Mutating a nanobody against a bacterial aspartic protease

The target was a bacterial clan AA aspartic protease of the TIGR02281 family, possibly a single domain of the full protein. The site was a patch of beta strands, together with a nearby loop and helix. The binder was a nanobody (VHH) of 124 residues.

Target sequence: MPLDGTGGAWRVRATLDGSMTGLFLVDTGASLCVLSPAVARRLSLAPGGKAQLQTANGIVTAPLVRLRTVDVGGNRARDVLAVVHAAVPPPLDGIIGLSFLDNFTYSVDPRRHTLRLR

Starting nanobody: QVQLQESGGGLVQAGESLRLSCAASGGSVSSYTMGWFRQAPGKEREFVASIASRSGNTYAMDFVKGRFTISRDNSKNTLYLQMNSLKPEDTAVYYCAAHRYDVHFLDDGFYDYWGQGTQVTVSS

Modelled complex:
Amino acid sequence: MPLDGTGGAWRVRATLDGSMTGLFLVDTGASLCVLSPAVARRLSLAPGGKAQLQTANGIVTAPLVRLRTVDVGGNRARDVLAVVHAAVPPPLDGIIGLSFLDNFTYSVDPRRHTLRLR
Amino acid sequence: QVQLQESGGGLVQAGESLRLSCAASGGSVSSYTMGWFRQAPGKEREFVASIASRSGNTYAMDFVKGRFTISRDNSKNTLYLQMNSLKPEDTAVYYCAAHRYDVHFLDDGFYDYWGQGTQVTVSS
């Protein structure tokens, strides 16, 4: 599926819980997906726990949520863990991390601007 | 998958020290973020400390900071909790737990693998 971006910053459309489609940065260095607070509110996600995150400004504690589904280019994963964190810059709705990607065999081709999921 | 077995609990006096061990089998301790939880009678199980899988970074709750140290020994495939300056309120069953993400989860519902627990009793 095509990536939207260049220079190592890859953006994809993802549909969350079958109901919200947004713009997400793909980050193979992120252990969990990240949602903006606005996305979490729109999906009415209740926090189920907390995670400690290492950020550029030190250690923070963030709410954990579970997405029932995440779909990227027709590739669907269930029960995807995410944290809710305000440091998602517009126009992004969040980050796609390993909690989604590890459900697939994946590769990123920066020269062809593609993310492959199998 | 990975199986976890705690040991080292017992009865101690306030102010004394105790070291808990969590032996892992069926998987490497370095492949998991591992942590300690505790459950006092009549209370919910609570997070104590964890050590991240890749970085080895540790995180501990403020109520044990400076007194408890989490560590692991990859050659012995064992997680440790060194508990110093023990207080009666530290009395609990202590559980070792693990999950595959390189992140510290503070809630027990996010850990996939659990030991059976070891009792620590601190008398005044």

Residues are numbered sequentially along each chain, without an antibody numbering scheme. At the start, the nanobody's CDR3 loop lay along target strand residues G48 to Q52 and also reached target S31, L32, L64, R66, L81 and S99. From CDR2, the nanobody's Y59 rested against target Q52.

All structures and binding outcomes here were computed, and none was measured. Each candidate carried one nanobody mutation and was compared with the parent, meaning the best design up to that point.

1. R54A shortened a CDR2 arginine that only grazed target G29 and L98. The mutant was predicted to bind more avidly than the parent, and it became the new parent. The alanine made no lasting contact with the target, so new contacts did not explain the gain. Possibly the long, charged arginine had cost more to accommodate than it gave back.

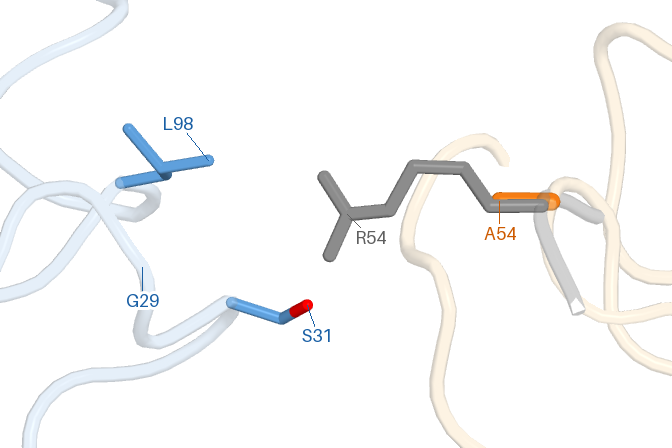
R54A near target G29, S31 and L98, with the old side chain in gray, the new one in orange and target residues in blue. Dashes in these pictures mark polar contacts in a single prediction; the text counts only contacts that most of the models share.

2. Y59M replaced the CDR2 tyrosine that rested against target Q52. With methionine there, the nanobody became a much weaker binder in the prediction, and the parent was kept. No reliable bound arrangement emerged. A flexible methionine may have been a poor substitute for a flat, polar ring beside the glutamine's amide.

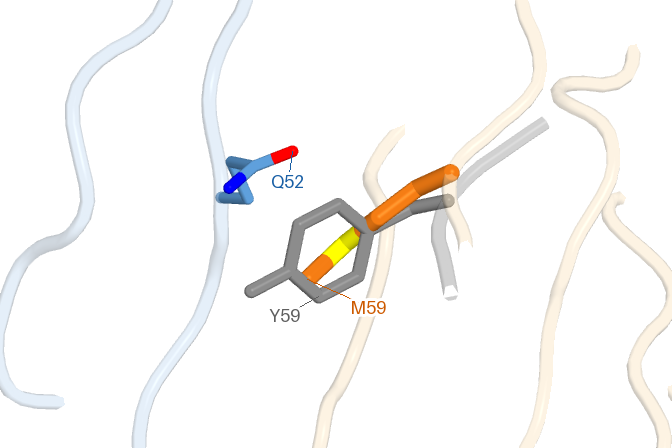
Position 59 with the Y59M mutation, beside target Q52.

3. F110V changed a CDR3 phenylalanine that lay against target G48, G49, L64, R66 and L81. Checked in silico, it looked like a major downgrade and was dropped. The complex could not be modelled with confidence. Glycines leave the backbone exposed for a ring to lie on, and valine was probably too small to cover both that surface and the leucines.

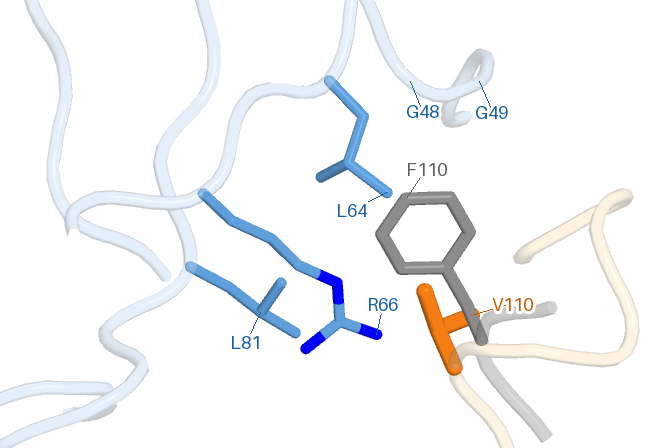
F110V among target G48, G49, L64, R66 and L81.

4. Y101T altered the CDR3 tyrosine nestled against target L32, L81 and S99. The variant's predicted affinity came out far behind the parent's, and it was set aside. Threonine kept no stable hold on the target. Elsewhere, nanobody F105 lost target L32, F110 lost target G48, and the backbone of G109 lost a hydrogen bond to target R66. The large ring therefore seemed to help seat the rest of the loop.

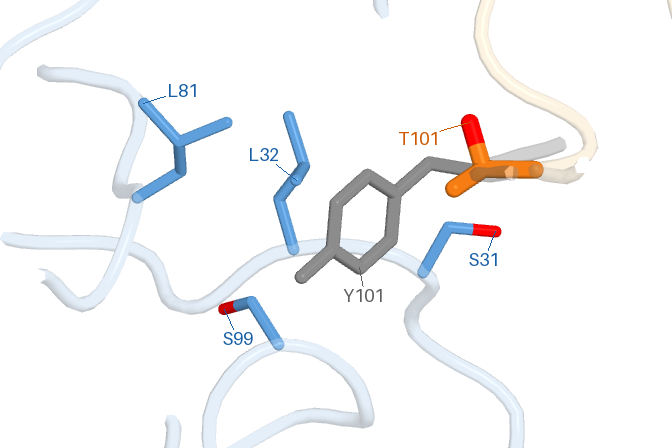
Y101T shown with target S31, L32, L81 and S99.

5. L106V changed a CDR3 leucine that leaned on target K50 and shared a backbone-to-backbone hydrogen bond with it. The mutant was expected to bind far less avidly than the parent, so leucine stayed. No dependable pose was found. Valine is shorter and branches close to the backbone, so it may have fitted poorly along the lysine's hydrocarbon stem.

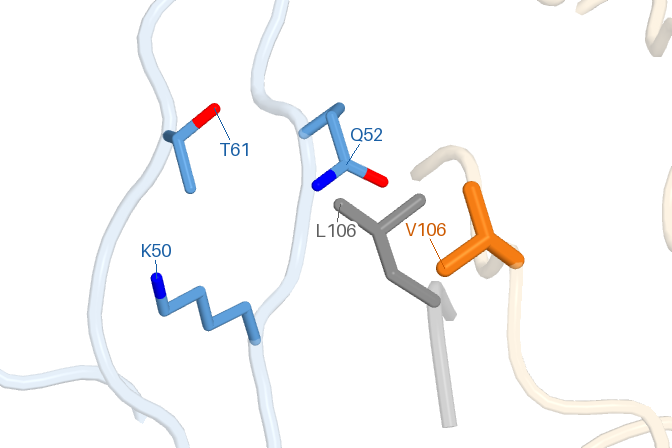
L106V alongside target K50, Q52 and T61.

6. F105L exchanged a CDR3 phenylalanine that touched target L32, A51, L64 and L81. Once it was introduced, the nanobody became a tighter binder in the model, and this candidate, carrying R54A and F105L, took over as parent. Leucine kept A51 and L64 but gave up L32 and L81. Contacts alone did not account for the gain, though a smaller hydrophobic side chain may have settled more comfortably here.

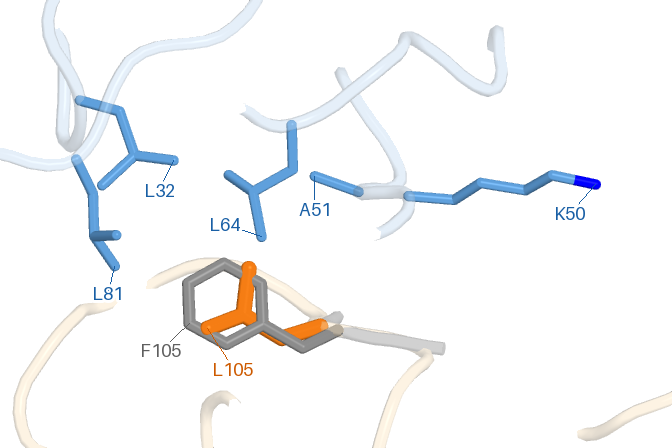
F105L surrounded by target L32, K50, A51, L64 and L81.

7. F110I returned to the ring that spanned target G48, G49, L64, R66 and L81. In silico, the mutation looked like a severe downgrade, and it was not kept. Isoleucine held on to L64 alone. As with valine, hydrophobicity was apparently not enough without the breadth of a ring.

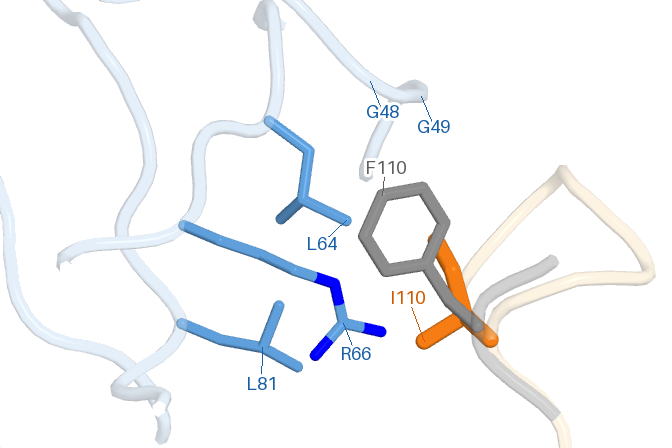
F110I with target G48, G49, L64, R66 and L81.

8. F110L put leucine in place of the same phenylalanine, on the same patch of target. Its computed affinity fell well behind that of the parent, which stayed in place. Leucine merely brushed target G48, G49, K50, L64, R66 and L81, and the nanobody's L105 lost its contact with target L64. Together, the substitutions at 110 suggested that the flat ring both covered this surface and supported its neighbour.

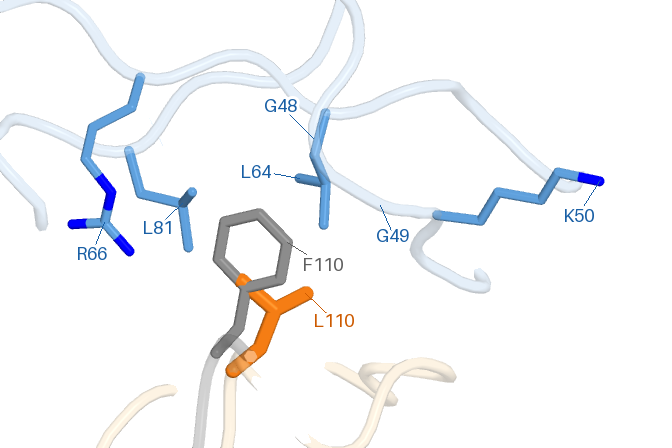
F110L near target G48, G49, K50, L64, R66 and L81.

9. L105E placed a negative charge where the parent's leucine touched target A51 and L64. This mutant was predicted to bind much less avidly and was discarded. The model gave no trustworthy placement. Phenylalanine and leucine had both suited this nonpolar spot, whereas glutamate would likely have had to shed water with little compensation.

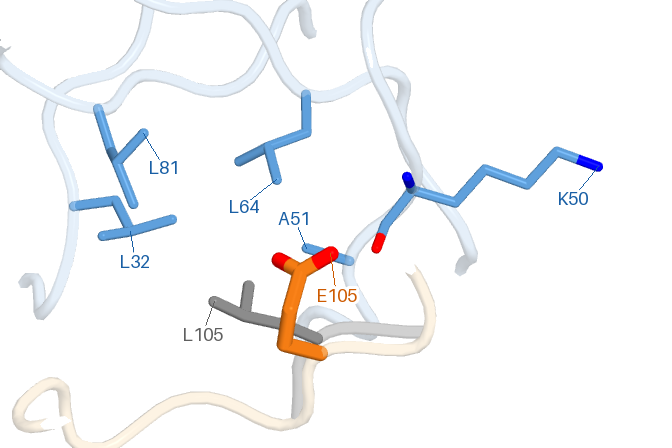
The L105E variant laid onto the earlier design's pose, with target L32, K50, A51, L64 and L81.

10. D107E lengthened a CDR3 aspartate that sat against target G49 and hydrogen-bonded to the backbone of target K50. The change made the nanobody a far weaker predicted binder, so aspartate was retained. Glutamate still touched G49, but the hydrogen bond was gone. Since the charge was unchanged, the extra carbon probably carried the carboxylate out of position.

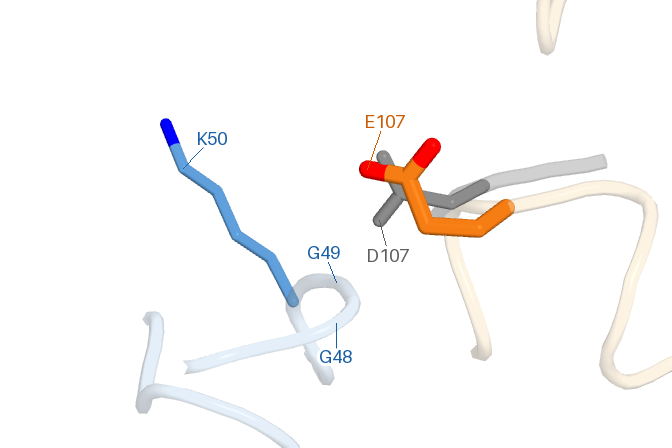
D107E next to target G48, G49 and K50.

11. Y59H swapped the CDR2 tyrosine, which in the current parent both lay against target Q52 and hydrogen-bonded to it. Checked computationally, it looked like a wash, and the parent kept its tyrosine. Histidine preserved both interactions. Set beside the methionine result, this suggested that the position needed a flat ring able to hydrogen-bond, with some freedom in size.

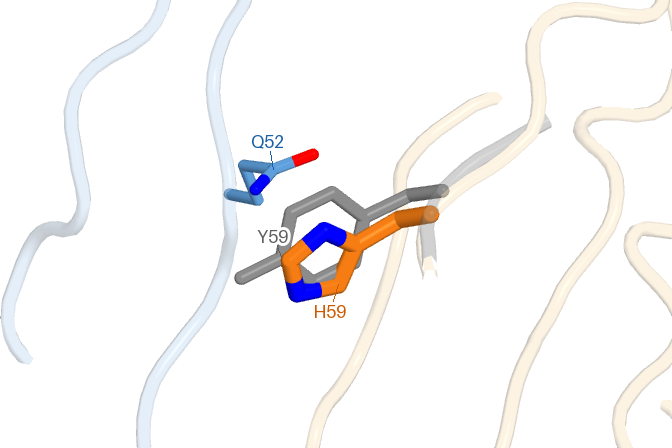
Y59H beside target Q52.

12. Y101P put proline in place of the tyrosine touching target L32, L81 and S99. The modelled affinity trailed the parent's by a wide margin, and the mutation was left behind. Proline reached only L32. Like threonine, it seemed too short to span the patch, and it may also have constrained the loop's backbone.

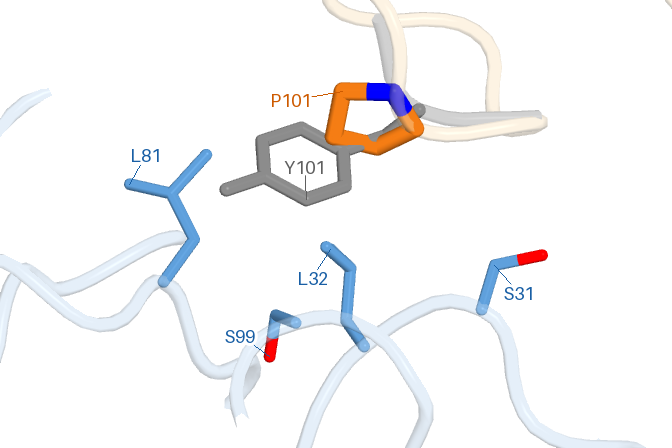
Y101P with target S31, L32, L81 and S99.

13. L106F enlarged the leucine that now lay against both target K50 and Q52 while pairing with the K50 backbone. The mutant was expected to bind much less avidly than the parent and went no further. Phenylalanine kept the backbone hydrogen bond and the Q52 contact but no longer packed against K50. Backbone pairing was apparently insufficient without a side chain shaped to fit the lysine.

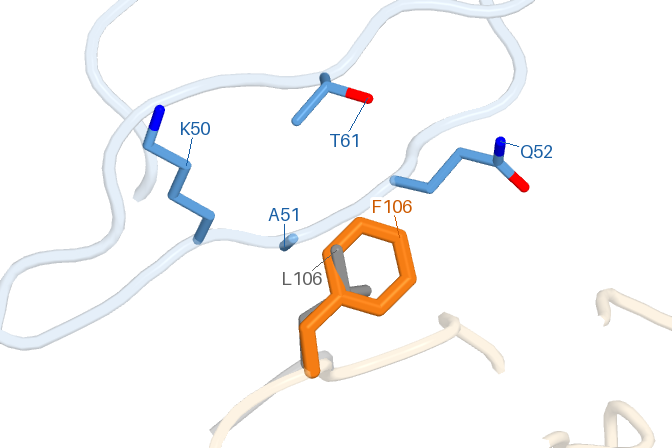
L106F near target K50, A51, Q52 and T61.

14. H104L replaced a CDR3 histidine that rested on target Q52 and formed a backbone-to-backbone hydrogen bond with it. With leucine introduced, the nanobody became a far weaker binder in the calculation, so histidine remained. No convincing complex was obtained. Leucine could in principle make the same backbone bond, which hinted that the polar ring itself mattered beside the glutamine.

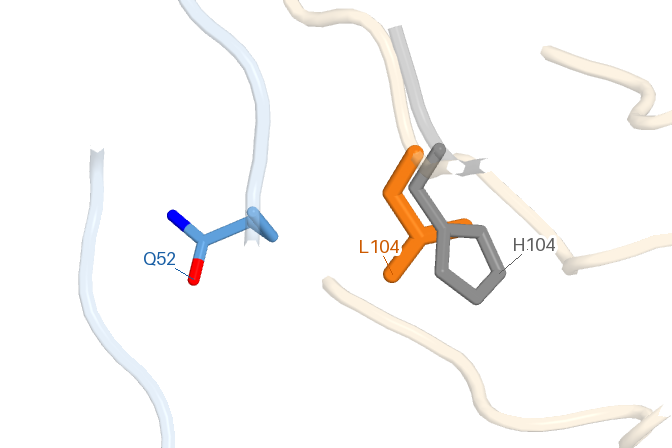
H104L next to target Q52.

15. L106R brought a positive charge to the leucine position that contacted target K50 and Q52. In silico, it looked like a steep downgrade, and the parent stood. Its position on the target could not be reliably predicted. Repulsion from K50 may have contributed, but uncharged valine and phenylalanine had also fared badly, pointing to a broader need for leucine's size and shape.

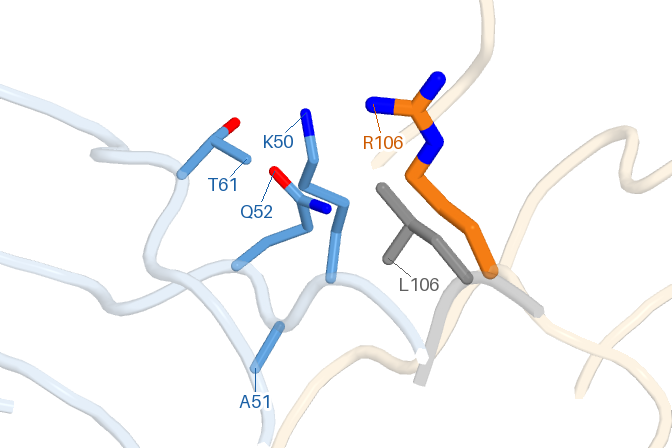
L106R shown with target K50, A51, Q52 and T61.

The best design overall was candidate 6, carrying R54A and F105L. It was predicted to bind far better than the starting nanobody, although confidence in its modelled interface was only moderate.

Final nanobody: QVQLQESGGGLVQAGESLRLSCAASGGSVSSYTMGWFRQAPGKEREFVASIASASGNTYAMDFVKGRFTISRDNSKNTLYLQMNSLKPEDTAVYYCAAHRYDVHLLDDGFYDYWGQGTQVTVSS

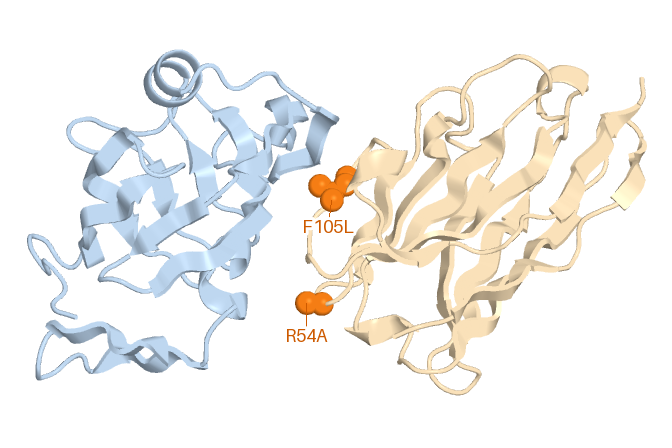
The whole final complex, with the target in pale blue, the nanobody in pale orange and the side chains that differ from the start as orange spheres.

For this target, the predictions favored a CDR3 that paired with the exposed strand, joining the backbones of nanobody H104 and L106 to those of target Q52 and K50. They preferred histidine at 104, leucine at 106 and a short aspartate at 107 to reach the target's K50 backbone. Large aromatic rings flanked this stretch, with Y101 on target L32, L81 and S99, and F110 across target G48, G49, L64, R66 and L81. Nanobody D102 and V103 also contacted target S31 and L32, respectively, but were never varied.

Position 105 did best with a moderately sized hydrophobic side chain against target A51 and L64. In CDR2, the models favored a polar ring at 59, either tyrosine or histidine, and alanine over arginine at the peripheral position 54. They argued against giving up the rings at 59, 101, 104 or 110, putting an acid at 105, lengthening 107, or making 106 shorter, bulkier or positively charged.